Student: The target is an Imm1 family immunity protein from an unclassified Amycolatopsis.

Target sequence: MTLIAYGPTFQNGEEGGFNHELTTEDDVRQLVDLLARDGVFTATVEAEHGVVDAHVQDGYGYLLYNGEEMIAAYTNGDPASPEVTDSETGFPAGSGIPLGQFTDALLELLKTGRLPQVVPWNGTQMIVTD

Starting minibinder sequence: MTLTVLSYDTEYVQDPDDPNIWTRIDTYTGRDADGNRWAYRREQEVRVNDDGEPYRSRLIAETLRLIGR

Tutor: Every structure and binding effect we discuss is computed, not measured.

Student: What does T2L/S57M do to the starting binder?

Tutor: It is predicted to be deleterious, so the start remains the baseline. Binder T2 lies against target Q125 and I127, while binder S57 touches target Y6 and hydrogen-bonds to T44. Methionine lacks serine's hydroxyl, which may matter, but the new design cannot be placed reliably on the target, and neither change is tested alone.

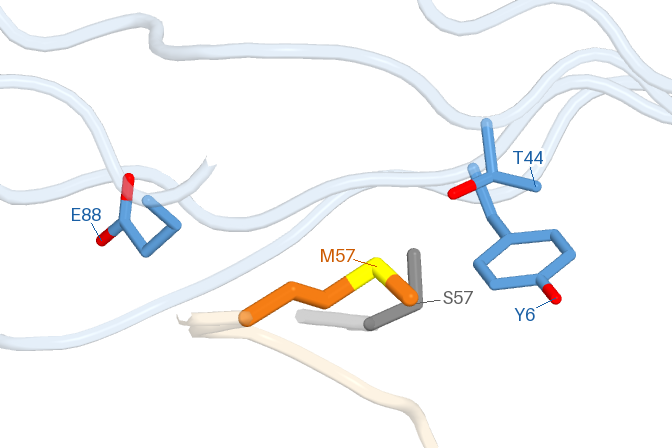
S57M beside target Y6, T44 and E88, with the old side chain in gray, the new one in orange and target residues in blue. The close-ups each come from a single predicted structure, whose polar contacts are dashed; the text follows the consensus of the predictions, so the two can differ.

Student: How about T10R/D26L?

Tutor: This pair is predicted to be strongly beneficial and becomes the baseline. Neither old residue has a steady contact. Now binder R10 hydrogen-bonds to the backbone of target A47, E48 and G50 and rests against V51, while binder L26 meets target N66. Arginine is long and rich in hydrogen-bond donors, which plausibly suits the backbone carbonyls around this target loop. The binder also shifts, bringing its Y8 against target G67, so the gain cannot be assigned to one change.

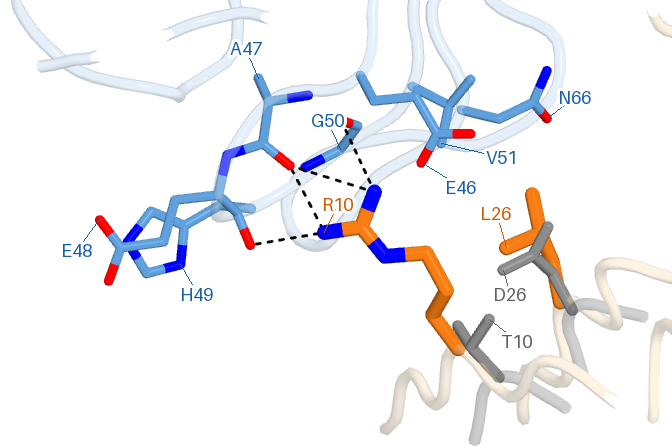
T10R/D26L with target E46 through V51 and N66.

Student: What happens with G30A?

Tutor: It is predicted to be beneficial and is carried forward. Glycine in the binder's second strand has no steady contact, and alanine only grazes target I71, though binder Y28 gains a hydrogen bond to the backbone of target M70. Alanine is less flexible than glycine, so it may help by steadying the strand.

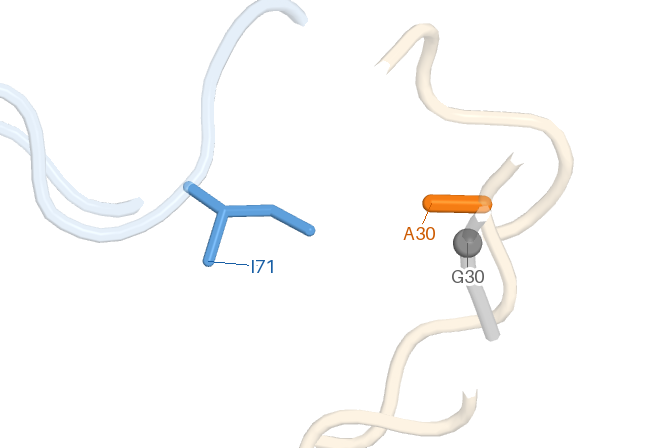
G30A beside target I71.

Student: And R24Q/R42H?

Tutor: That design is predicted to be deleterious, and the baseline stands. Binder R24 forms a salt bridge with target E46, hydrogen-bonds to Y6 and leans on V51. Glutamine offers only a hydrogen bond to E46. Binder position 42 makes glancing contact with target N66 before and after, so the lost charge and reach at 24 seem the likelier cause.

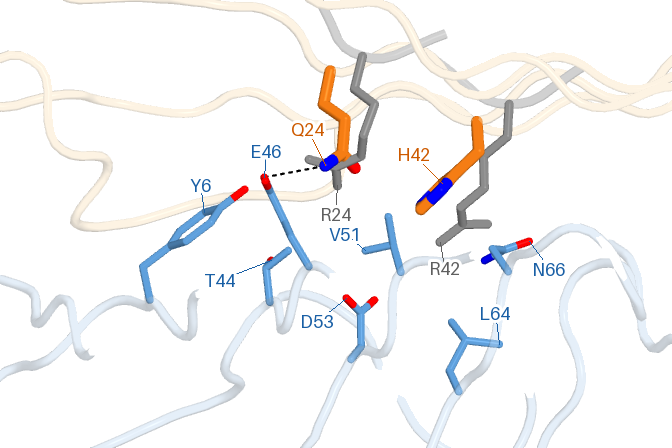
R24Q/R42H among target Y6, E46, V51, D53 and N66.

Student: What comes of Y8S/P54S/L64V?

Tutor: It is predicted to be strongly deleterious and is dropped. Binder Y8 covers target G67 and E68, whereas serine hardly reaches E68. In a binder loop, P54S gives up contact with target Y6 and a backbone hydrogen bond to N19. Binder V64 still meets target M126 but lacks the backbone hydrogen bonds that leucine makes to T129. Any of these losses could contribute.

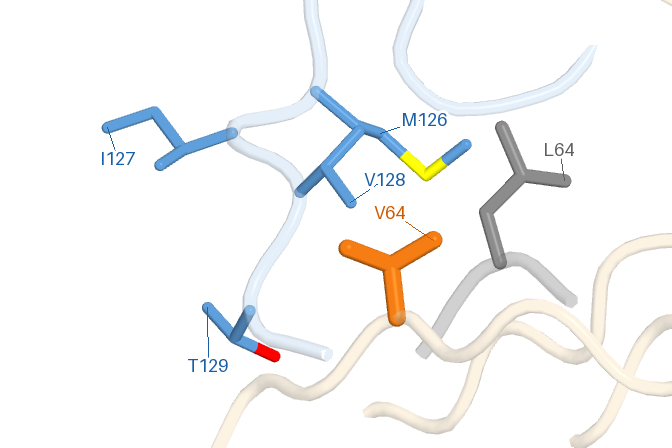
L64V beside target M126 through T129.

Student: What about R24V/R56F?

Tutor: The pair is predicted to be strongly deleterious, so neither is kept. In the baseline, binder R24 and R56 form salt bridges with target E46 and E88, respectively. Hydrophobic replacements cannot pair with those acids. That is a plausible explanation, but there is no dependable model of the new complex to check it against.

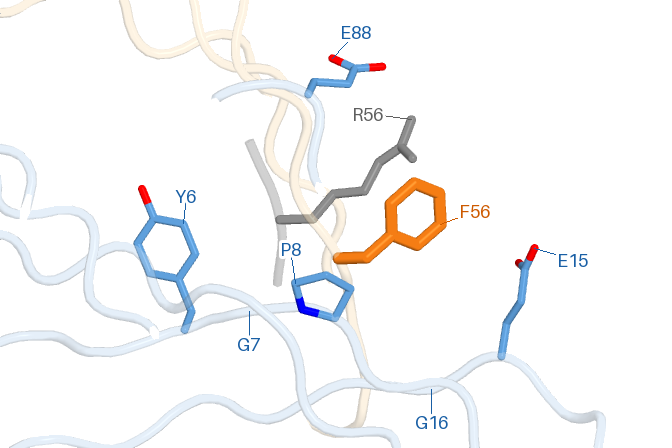
R56F near target P8, E15 and E88.

Student: Does V48A make a difference?

Tutor: It is predicted to be neutral, and the baseline keeps valine. Neither side chain at this spot in the binder's third strand stays in contact with the target, which fits the result.

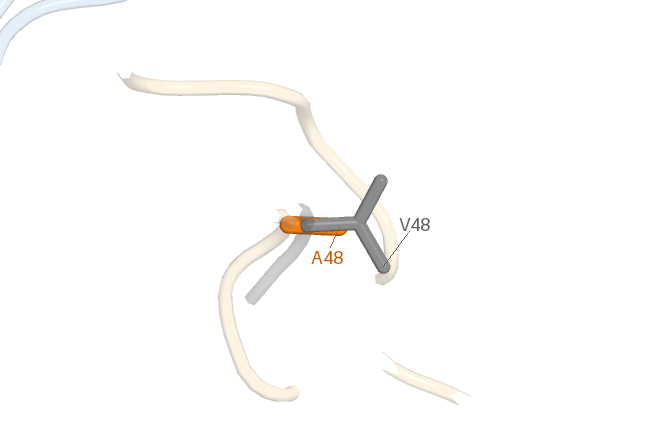
V48A, with no target residue close enough to be drawn.

Student: How does Y40I/V46I/E62I fare?

Tutor: This too is predicted to be neutral and is not adopted. Binder I40 keeps tyrosine's contact with target M126 but loses I71. Binder I46 sits more fully against target Y6, and binder position 62 trades target M126 for I127 and a backbone hydrogen bond to T129. Gains and losses may be cancelling.

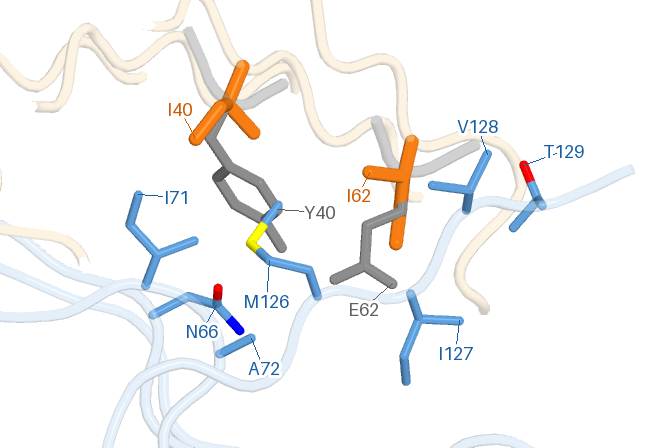
Y40I/E62I with target I71, M126, I127 and T129.

Student: And Y40A/I60T?

Tutor: That design is predicted to be strongly beneficial and becomes the baseline. Binder A40 touches target I71 and M126, as tyrosine does, while binder position 60 has no lasting contact either way. Nearby, binder R42 now settles against target N66 and hydrogen-bonds to it. Removing the bulky ring may make room for that arginine, although a contribution from I60T cannot be excluded.

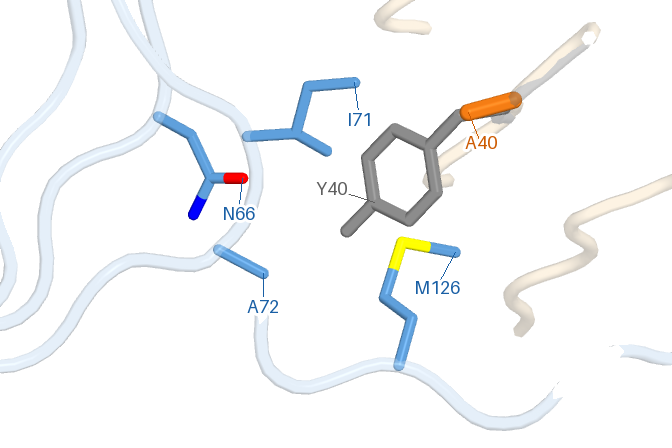
Y40A beside target N66, I71, A72 and M126.

Student: What does M1R/W38Y do?

Tutor: It is predicted to be neutral, leaving the baseline as it is. Binder residue 1 keeps its hydrogen bond to target T124, which joins the backbones and so needs no particular side chain. At binder position 38, tyrosine lies against target V128 as tryptophan does, suggesting that either ring serves.

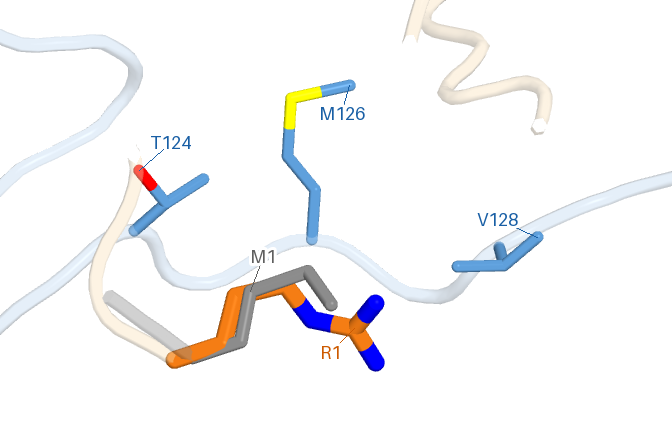
M1R near target T124, M126 and V128.

Student: What is the outcome for R24D/R42M/E62S?

Tutor: It is predicted to be strongly deleterious and is set aside. Binder D24 puts a negative charge beside target E46, replacing a salt bridge with likely repulsion. Binder M42 still touches target N66 and M126 but loses the hydrogen bond to N66, and binder S62 only brushes M126, where glutamate makes fuller contact. The charge reversal is a natural suspect, though it is not isolated.

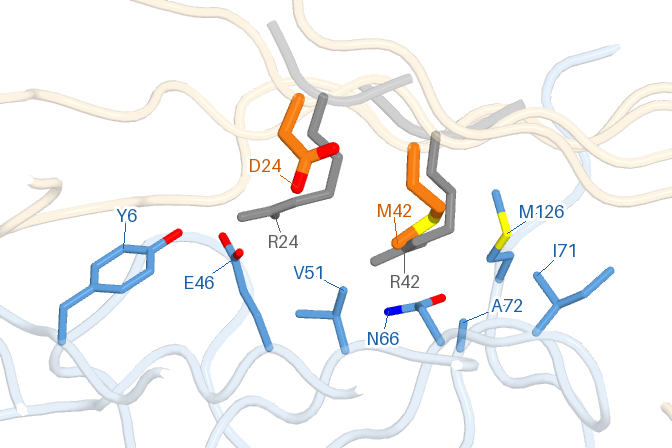
R24D/R42M among target Y6, E46, V51, N66 and M126.

Student: And Y8G/R10T/E62S?

Tutor: This combination is also predicted to be strongly deleterious, so the baseline holds. It removes the binder's ring over target G67 and E68, its arginine at the backbone of target A47, E48 and G50, and its glutamate against target M126. No reliable bound arrangement emerges, so blaming any one of these is guesswork.

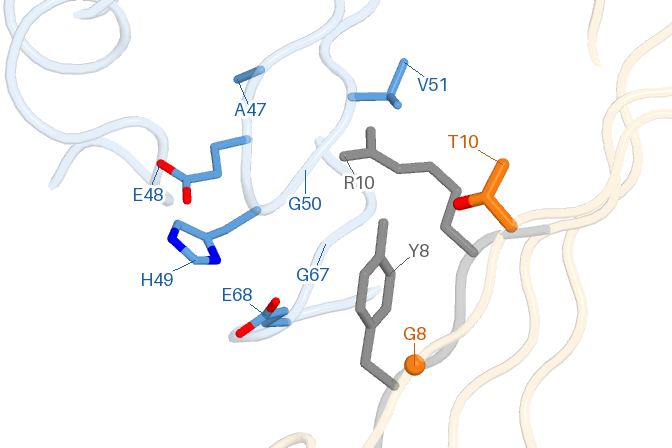
Y8G/R10T with target A47 through V51, G67 and E68.

Student: How about M1P/Y8V?

Tutor: It is predicted to be strongly deleterious and is not kept. Binder P1 loses the backbone hydrogen bond to target T124, and binder V8 reaches target E68 but no longer G67. Binder R10 also slips from target G50 and V51, so the tyrosine may help position that part of the first strand.

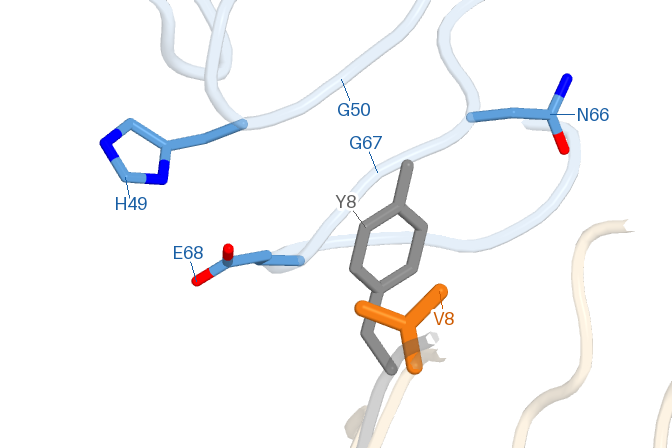
Y8V near target G50, G67 and E68.

Student: What happens with V5I/Q44H/V48A?

Tutor: The design is predicted to be beneficial, and all three changes enter the baseline. Binder I5 lies along target E68, E69, M70 and I71, just as valine does, while binder positions 44 and 48 still lack steady contacts. Elsewhere, binder V46 and E53 gain contact with target Y6 and N19, respectively. Isoleucine may fill its site better, but the contacts do not clearly explain the gain.

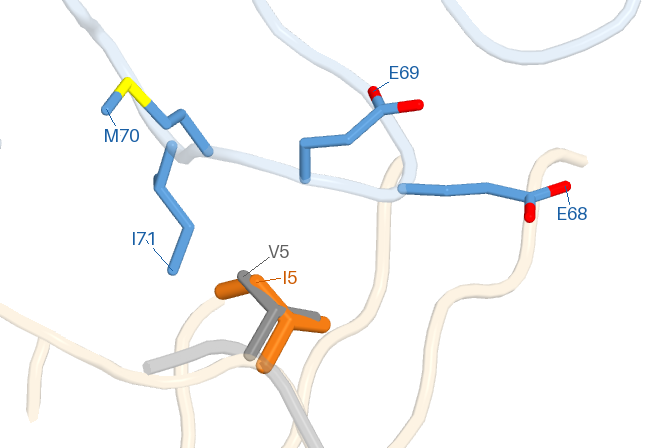
V5I beside target E68 through I71.

Student: What about I5R/Y8H?

Tutor: That pair is predicted to be strongly deleterious and is discarded. Binder R5 gains a salt bridge with target E68 and contacts along M126 to V128, but gives up isoleucine's fit against E69, M70 and I71. Binder H8 keeps target E68 and loses G67, as valine does there. A new salt bridge apparently need not repay the contacts lost with it.

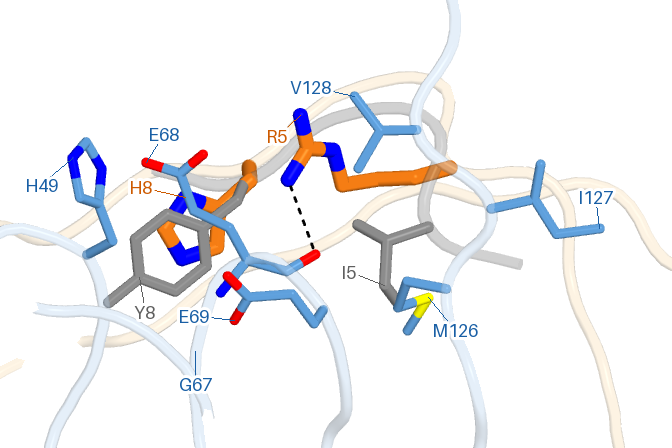
I5R/Y8H with target G67 through E69 and M126 through V128.

Student: What does R10T do by itself?

Tutor: It is predicted to be strongly deleterious, so arginine stays. Threonine is probably too short to replace the hydrogen bonds to the backbone of target A47, E48 and G50, although the model gives this design no trustworthy placement. As a single change, it ties the predicted loss directly to binder position 10.

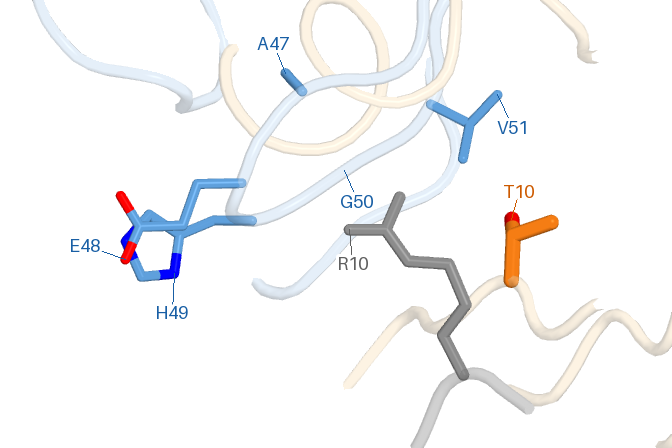
R10T laid onto the baseline's pose, beside target A47 through V51.

Student: And M1R/I5V/A40Y?

Tutor: This design is predicted to be strongly deleterious and is not adopted. Binder R1 only skims target T124, and binder V5 lacks isoleucine's contacts with target E68 and E69. Binder Y40 adds contact with target I71, yet binder R42 loses its hydrogen bond to target N66 and its contacts with A72 and M126. That supports the idea that the ring crowds R42, without proving it.

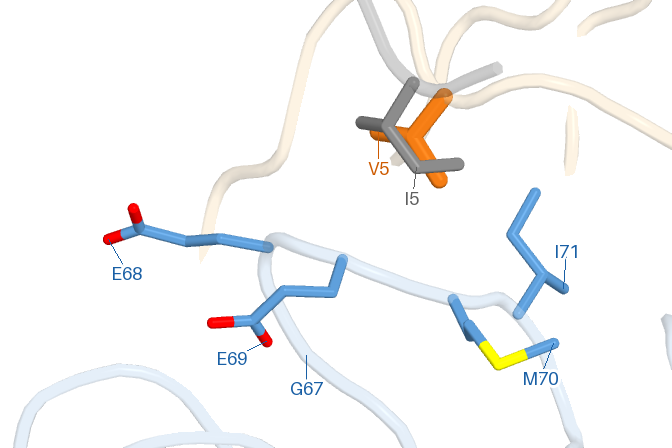
I5V beside target G67 through I71.

Student: How does M1D fare?

Tutor: It is predicted to be deleterious, so methionine stays. Binder M1 rests on target T124 and shares a backbone hydrogen bond with it, whereas aspartate makes only faint contact with G123, T124 and Q125. A short, negatively charged side chain may seat this end of the binder less well.

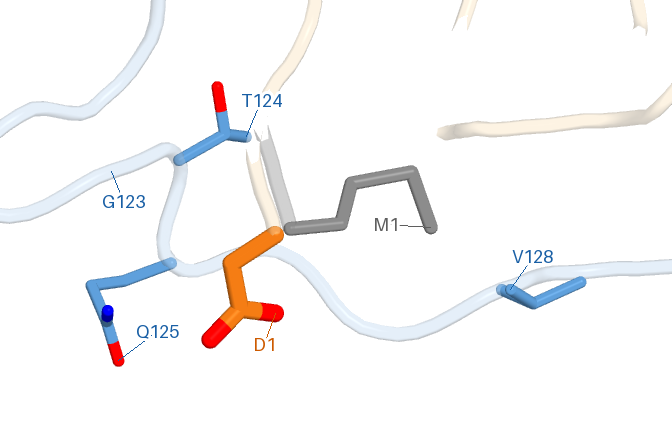
M1D near target G123, T124, Q125 and V128.

Student: Which design is best overall?

Tutor: The one carrying V5I/T10R/D26L/G30A/Y40A/Q44H/V48A/I60T. Together these changes are predicted to be strongly beneficial relative to the start, and the interface is modelled with confidence.

Final sequence: MTLTILSYDREYVQDPDDPNIWTRILTYTARDADGNRWAARREHEVRANDDGEPYRSRLTAETLRLIGR

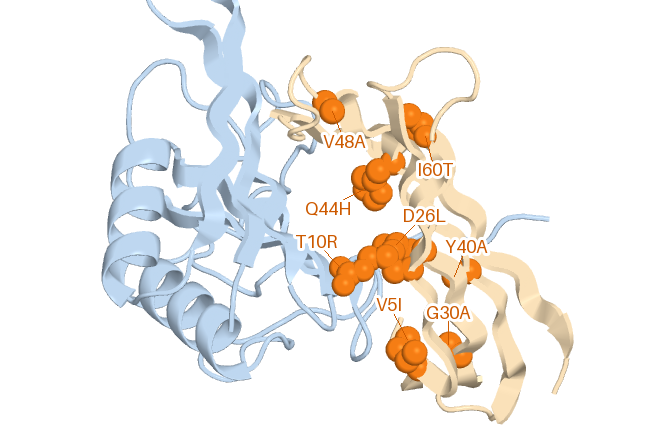
The whole final complex, with the target in pale blue, the binder in pale orange and side chains that differ from the start as orange spheres.

Student: So what does this target want from a binder?

Tutor: The predictions favor well-placed arginines on the binder: R10 at the backbone of target A47, E48 and G50, R24 at target E46, R42 at target N66 and R56 at target E88. The case for R10 is clearest, since the others change only in combinations.

They also favor binder I5 and Y8 along target G67 to I71, binder L26 against target N66, and small alanines at binder positions 30 and 40. Backbone hydrogen bonds complete the modelled interface, linking binder M1, P54, Y55 and L64 to target T124, N19, G7 and T129, respectively.

The predictions argue against threonine at binder position 10 and aspartate at position 1. With less certainty, because the changes come in groups, they argue against an acid facing target E46, a smaller residue at binder position 8, arginine at 5 and a bulky ring at 40.